User: The target is a Bacillales pullulanase, possibly just one domain of it, and the binder is an 80-residue minibinder.

Target: MEIKEVKVDKIKDPFGILSGQRYEFLLNVEVDEEDELFTPSGLYVRVVYAAAAEGSDSRIVTHEIRERGTDKVLDFELEEEELAEFAAFCSAHVAESDKK

Starting binder: SPDEKVVLRVRGILKTLFGYFMGSLKYVKKNPKALIKLKDYVKLQLINIEDYVVKNIKSKKKIEELKKEIKRFKKIVKNQ

Computed backbone of the complex, before any changes:
């Protein structure tokens, strides 16, 4: 699974209940045509990422693999190694949302 | 008690979020992209509320009660 394009947005906390900043990443990905996950319209992974805060390490809060175009959530999950790779990617790209 | 104060706050937030969802739903129901965005927003807020409940309430019984309320809300959102 290879990350191609990235969209990141800050998540609002209207009730004032979060201690840190959370981000929504939309990550366009590609898989081999032989993969059972393959879809002709393409895929993206929606990741909710919690940045490190006082007393809390950064983490992926939740993720969904979605079909592009329809936004349908597919019944697949990232493997542990893929999650670690995506967490590192999110950590490195958090500053891009802060530029805006 | 400290737990009771947090429970009251959480239930107030859930009531506000539910009113927002139901009020918004009538305007977006025929627009698939807007409906998905509304559902994504509400589901995300419910995840954040559950994290807050677990971190700020000591009573297991009260945590489980609020988790059941959140689960019912998630199911309502899913069914729209």
């Amino acid at each position: 699974m290879e990350i191609k394009e990235v969209k990141v947005d800050k998540i609002k906390d209207p009730f004032g209940i979060l201690s840190g900043q959370r981000y929504e990443f939309l990550l366009n990905v590609e898989v081999d045509e032989e993969d059972e996950l393959f879809t002709p319209s393409g895929l993206y992974v929606r990741v909710v990422y919690a940045a490190a805060a006082e007393g809390s390490d950064s983490r992926i809060v939740t993720h969904e693999i979605r079909e592009r175009g329809t936004d349908k959530v597919l019944d697949f999950e990232l493997e542990e190694e893929e999650l670690a790779e995506f967490a590192a990617f999110c950590s490195a790209h958090v500053a891009e949302s802060d530029k805006k | 008690s400290p737990d009771e104060k947090v429970v009251l706050r959480v239930r107030g937030i859930l009531k506000t979020l539910f009113g927002y969802f139901m009020g918004s739903l009538k305007y977006v129901k025929k627009n698939p992209k807007a409906l998905i965005k509304l559902k994504d927003y509400v589901k995300l807020q419910l995840i954040n509320i559950e994290d807050y409940v677990v971190k700020n309430i000591k009573s297991k019984k009260k945590i489980e009660e609020l988790k059941k309320e959140i689960k019912r809300f998630k199911k309502i959102v899913k069914n729209q």

What is the site like?

Advisor: A largely hydrophobic target loop, including I11, P14, F15, I17 and L18, lies beside strands bearing charged residues such as E24, R22, R46 and R59. The binder's first helix meets the loop, and its second spans loop and strands. All structures here, and all gains or losses in binding, are computed rather than measured.

User: What's the binding verdict on D51E in the binder?

Advisor: Favorable: stronger predicted binding, so it becomes the current lead. Both acids, on the second helix, form salt bridges with target R22 and R59. The longer glutamate may reach them more comfortably.

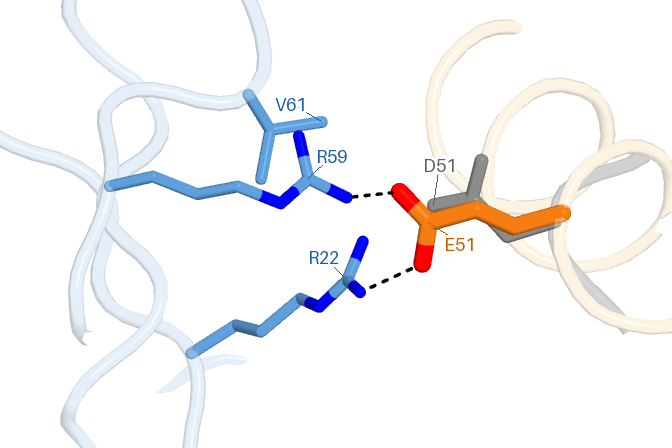
D51E beside target R22, R59 and V61, with the old side chain gray, the new one orange and target residues blue. Only one of the repeated predictions is pictured each time, with dashes for its possible hydrogen bonds; the description keeps to bonds found in a majority of the models.

User: What is the expected affinity change for the I13V variant?

Advisor: A large decrease. Either side chain rests against target F15 from the first helix, but the smaller valine probably fills the space less well.

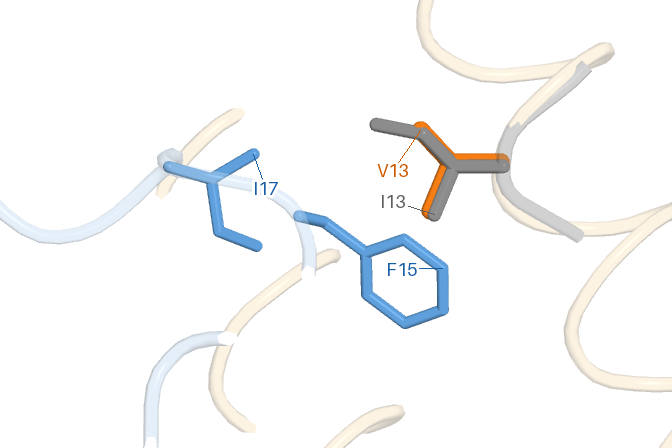
I13V with target F15 and I17.

User: Rate K33Y/I36K/I49T: helps, hurts, or neutral?

Advisor: It hurts predicted binding. Y33 gives up lysine's salt bridge to target D71 and its hydrogen bond to the G69 backbone. K36 sits near the like-charged target R66, and T49 only grazes target I17, which isoleucine lay against. Any of these could contribute.

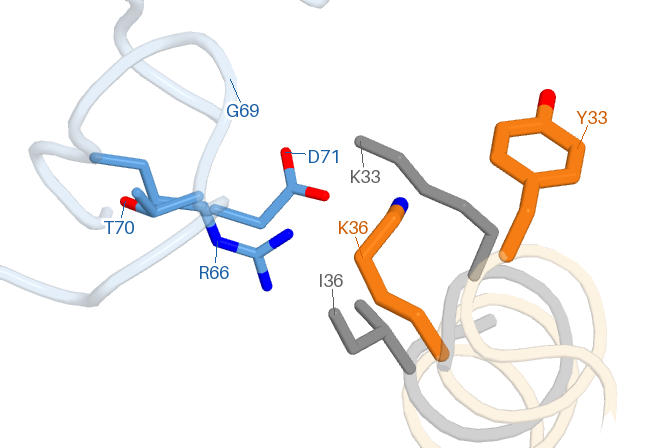
I36K and K33Y with target R66, G69, T70 and D71.

User: What's the verdict on R9K/Q45D?

Advisor: Unfavorable: weaker modelled binding. On the first helix, lysine loses arginine's hydrogen bond to the target F15 backbone. On the second, position 45 trades contact with target P14 for F15, putting a charge against a nonpolar ring. Their effects can't be separated.

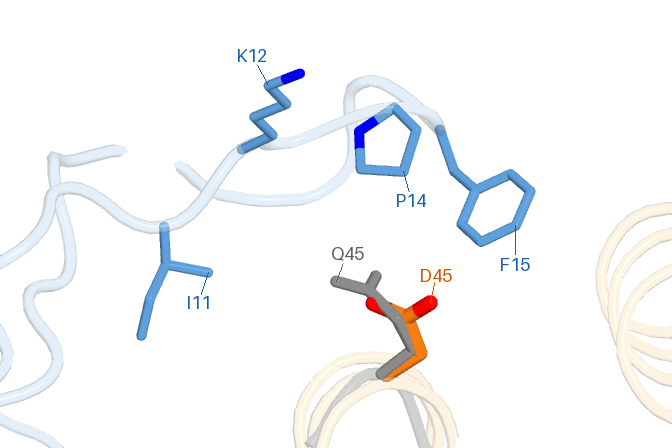
Q45D with target I11, K12, P14 and F15.

User: What affinity change is expected for L44E?

Advisor: A large decrease, with no reliable bound structure. Binder L44 nestles against target I11 and V48, where burying a charge would probably be costly.

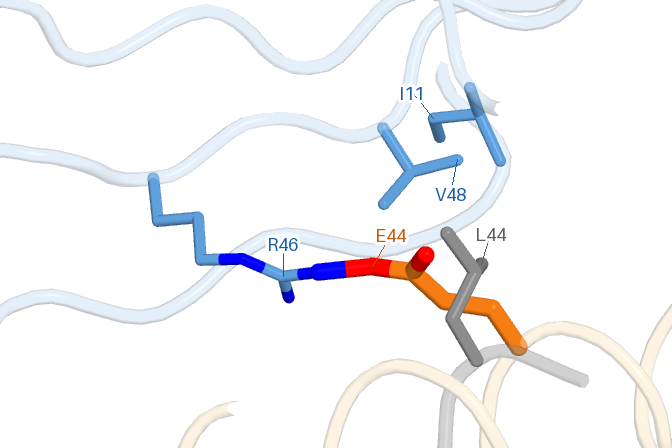
L44E with target I11, R46 and V48.

User: Does I49V/E51L/Y52Q help, hurt, or neither?

Advisor: It hurts badly in the prediction, leaving the binder's placement uncertain. The variant removes the acid that pairs with target R22 and R59 and shrinks both side chains covering target I17, so no single substitution can be blamed.

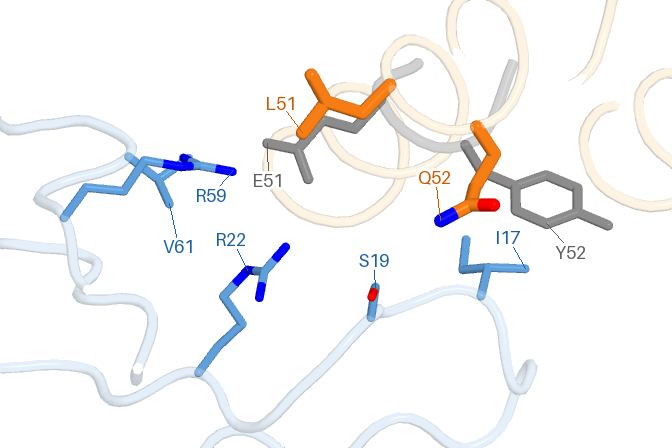
E51L and Y52Q with target I17, S19, R22, R59 and V61.

User: What's the verdict on K33L/E51D/K55E?

Advisor: Indifferent: no real predicted change, and the current lead stays. L33 loses lysine's bonds to target G69 and D71, D51 keeps the arginine salt bridges, and position 55 goes from brushing target S56 to no lasting contact. Glutamate did better at 51 earlier, so effects may offset here, though the contacts don't show how.

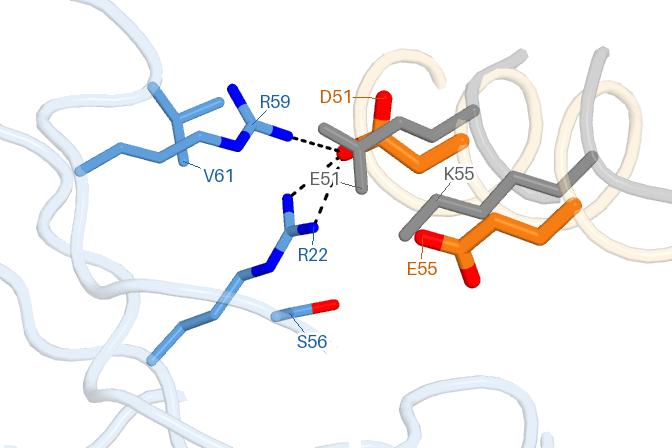
E51D and K55E with target R22, S56, R59 and V61.

User: What is the expected affinity change for Q45L?

Advisor: A decrease. Leucine touches target P14 as glutamine does, but binder L17 loses target F15 and binder I47 loses target T62. The substitution may shift how the helices sit.

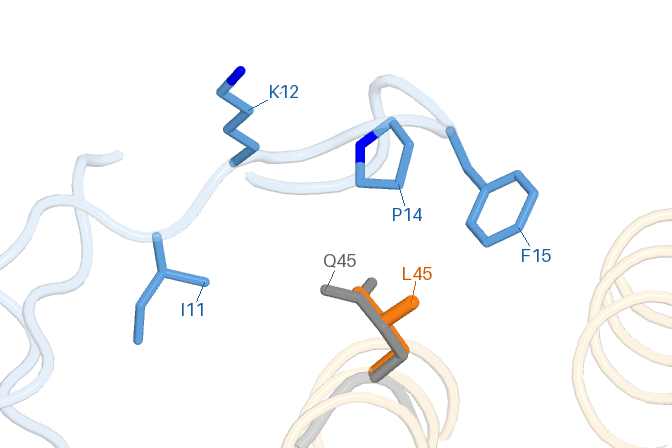
Q45L with target I11, K12, P14 and F15.

User: How does L17M in the binder rate?

Advisor: Neutral in the prediction, so it isn't kept. Methionine takes over leucine's contact with target F15, suggesting either nonpolar side chain serves. Binder Q45 and I47 lose touch with target P14 and T62 at no evident cost, so the T62 loss alone may not explain Q45L.

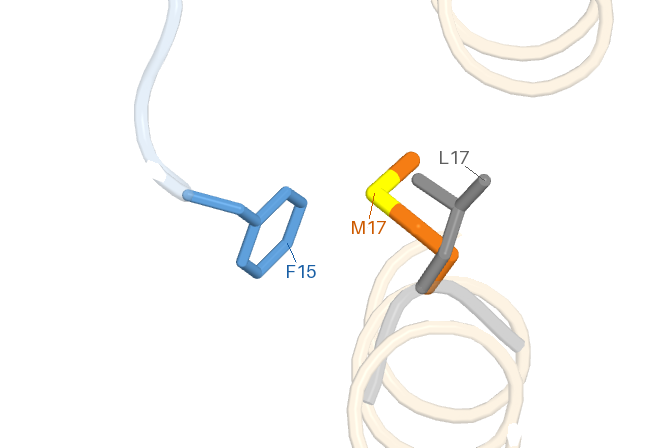
L17M with target F15.

User: What's the verdict on I13M/Y52F?

Advisor: Very favorable: much stronger predicted binding, making this the current lead. M13 reaches target I17 as well as F15, while F52 keeps tyrosine's contact with I17 without the hydroxyl. Binder I49 shifts from I17 to F15, which binder L17 leaves. A snugger nonpolar fit around the loop is plausible, but the credit belongs to the pair.

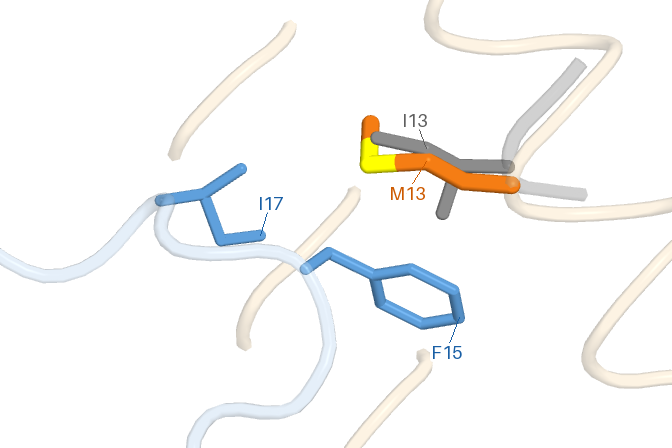
I13M with target F15 and I17.

User: What change is expected from L44E in this background?

Advisor: A large decrease, again without a dependable bound structure. Leucine still lies against target I11 and V48, and that patch seems no more hospitable to an acid.

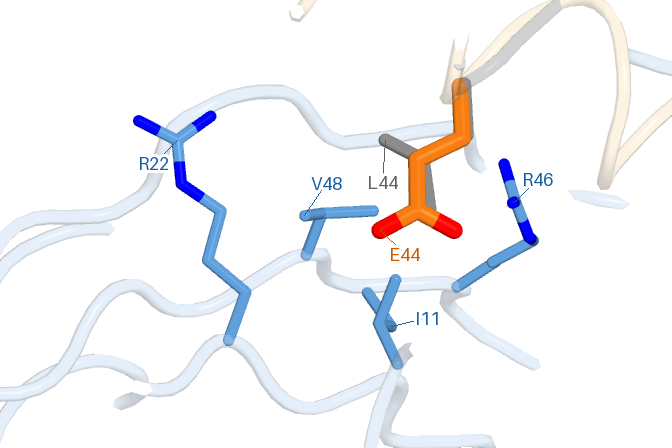
L44E, laid onto the earlier design's pose, with target I11, R22, R46 and V48.

User: Rate I36K/K43D.

Advisor: It hurts predicted binding greatly. D43 replaces a lysine near target R66 and gains a salt bridge to target R46, but binder D40 loses its own bridge to R46. K36 still touches target D71 yet brings positive charge near R66, and binder K33 loses its bridge to D71. The new pairing apparently fails to cover these costs.

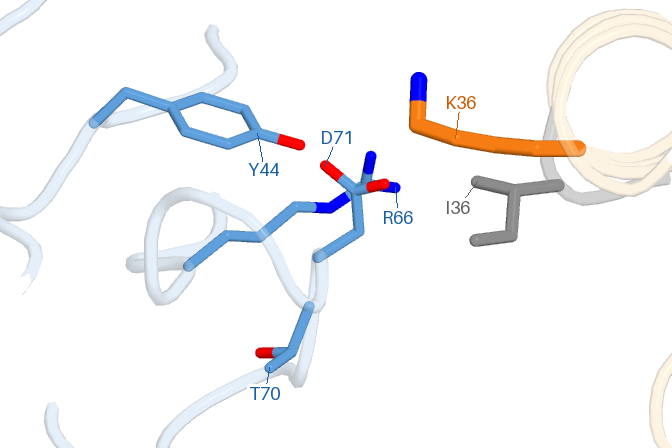
I36K with target Y44, R66, T70 and D71.

User: What's the verdict on I36K/D40R/K43D?

Advisor: Favorable: stronger predicted binding, and it becomes the current lead. D40 paired with target R46 and R66 but sat near the acidic E24 and E64. R40 instead bridges to target D9 and E24, while D43 takes R46 and K36 pairs with D71. Binder N48 gains a hydrogen bond to the target K12 backbone, L44 shifts from target V48 to E24, and R9 and K33 lose their bonds to target F15 and D71.

Only D40R separates this from the previous variant, so it makes the difference in this background, probably by letting the neighboring charges find compatible partners.

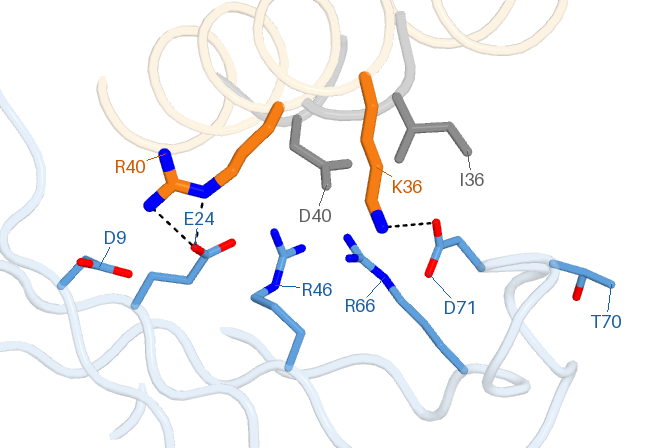
D40R and I36K with target D9, E24, R46, R66, T70 and D71.

User: What is the expected affinity change for E51V?

Advisor: A decrease. Valine keeps contact with target L18 but loses V61 and the salt bridges to R22 and R59. Both charge and reach seem useful here.

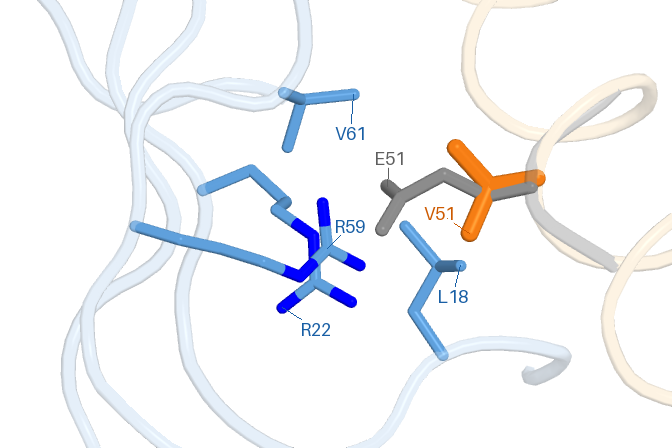
E51V with target L18, R22, R59 and V61.

User: Does N48D/F52Y help, hurt, or neither?

Advisor: It hurts predicted binding severely. D48 stays against target L18 and gains a salt bridge to R22, but loses the hydrogen bond to the K12 backbone, perhaps because aspartate lacks asparagine's donor group. Y52 still meets target I17, with its hydroxyl restored. Either substitution could be responsible.

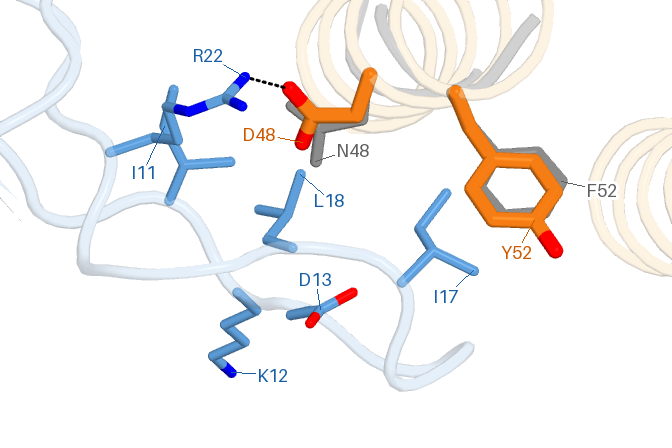
N48D and F52Y with target I11, K12, D13, I17, L18 and R22.

User: What's the verdict on K36R/R40K/I47D?

Advisor: Very unfavorable: much weaker predicted binding, with no trustworthy placement. Positions 36 and 40 stay positive, but lysine may not reproduce R40's bridges to target D9 and E24. Aspartate also puts a charge where I47 meets target V48 and T62. Neither explanation is isolated.

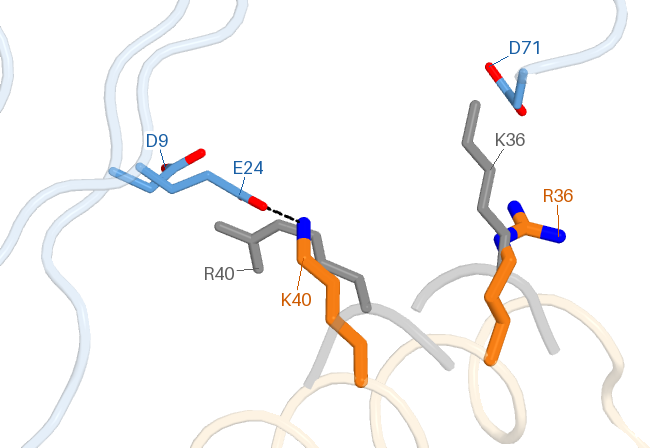
R40K and K36R with target D9, E24 and D71.

User: What affinity change is expected for M13V/L44K?

Advisor: A large decrease, and the bound structure is uncertain. Valine shortens the side chain spanning target F15 and I17, and lysine puts a charge where leucine meets target I11 and E24. Both echo earlier losses at these positions.

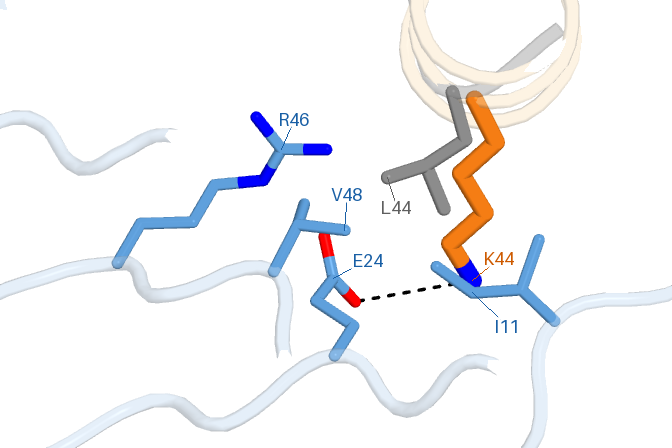
L44K with target I11, E24, R46 and V48.

User: How does N48Y rate?

Advisor: It hurts greatly in the prediction, and no convincing complex emerges. Asparagine fits against target L18 while bonding to the K12 backbone, and a bulky ring probably can't fit the same way.

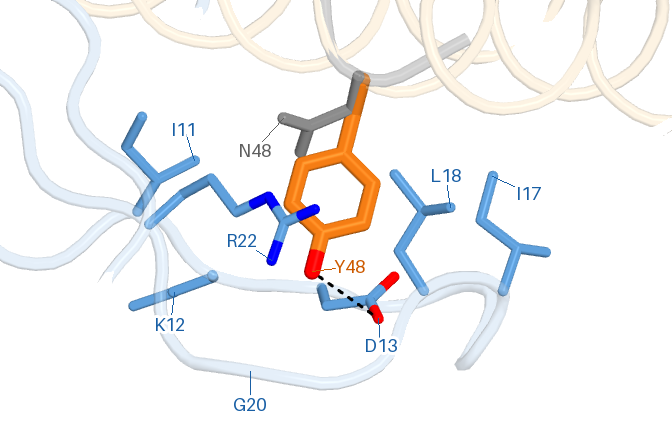
N48Y with target I11, K12, D13, I17, L18, G20 and R22.

User: What's the verdict on K36R alone?

Advisor: Indifferent: no real predicted change, so lysine stays. Arginine only skims target D71, suggesting that lysine's salt bridge is not essential. This also points toward R40K or I47D as the trouble in the earlier triple variant.

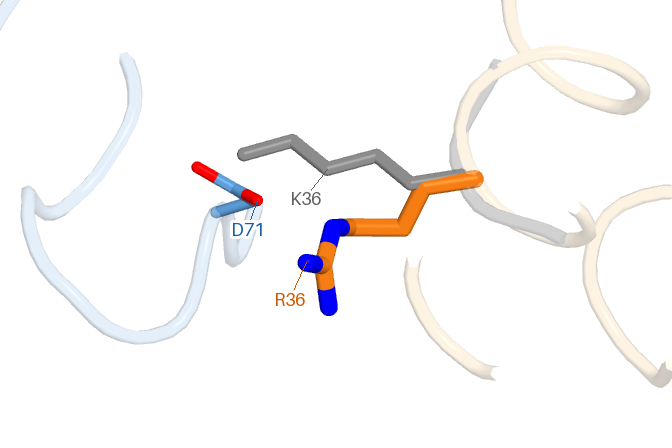
K36R with target D71.

User: Which design is best overall?

Advisor: The one carrying I13M/I36K/D40R/K43D/D51E/Y52F. It is predicted to bind far more strongly than the starting design, with a confidently modelled interface.

Final binder: SPDEKVVLRVRGMLKTLFGYFMGSLKYVKKNPKALKKLKRYVDLQLINIEEFVVKNIKSKKKIEELKKEIKRFKKIVKNQ

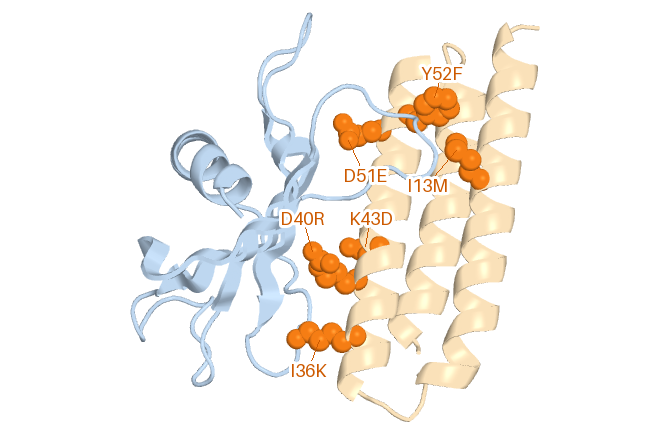
The whole final complex, with the target pale blue, the binder pale orange and side chains that differ from the start as orange spheres.

User: What does this target want from a binder?

Advisor: The predictions favor nonpolar cover for the target loop: binder M13 and F52, supported as a pair, around target F15 and I17, and leucine at 44 against target I11. Binder I47 meets target V48 and T62, while Q45 and N48 supply neutral amides that hydrogen-bond to the target K12 backbone.

Along the strands, they favor charges matched as a set: binder E51 for target R22 and R59, R40 for target D9 and E24, and D43 for target R46. Lysine or arginine serves at 36, near target D71.

They argue against valine at binder positions 13 or 51, a charge at 44, leucine at 45, a bulky ring at 48, and I36K/K43D without D40R. A new salt bridge alone doesn't ensure a predicted gain, so weigh it against the contacts it displaces.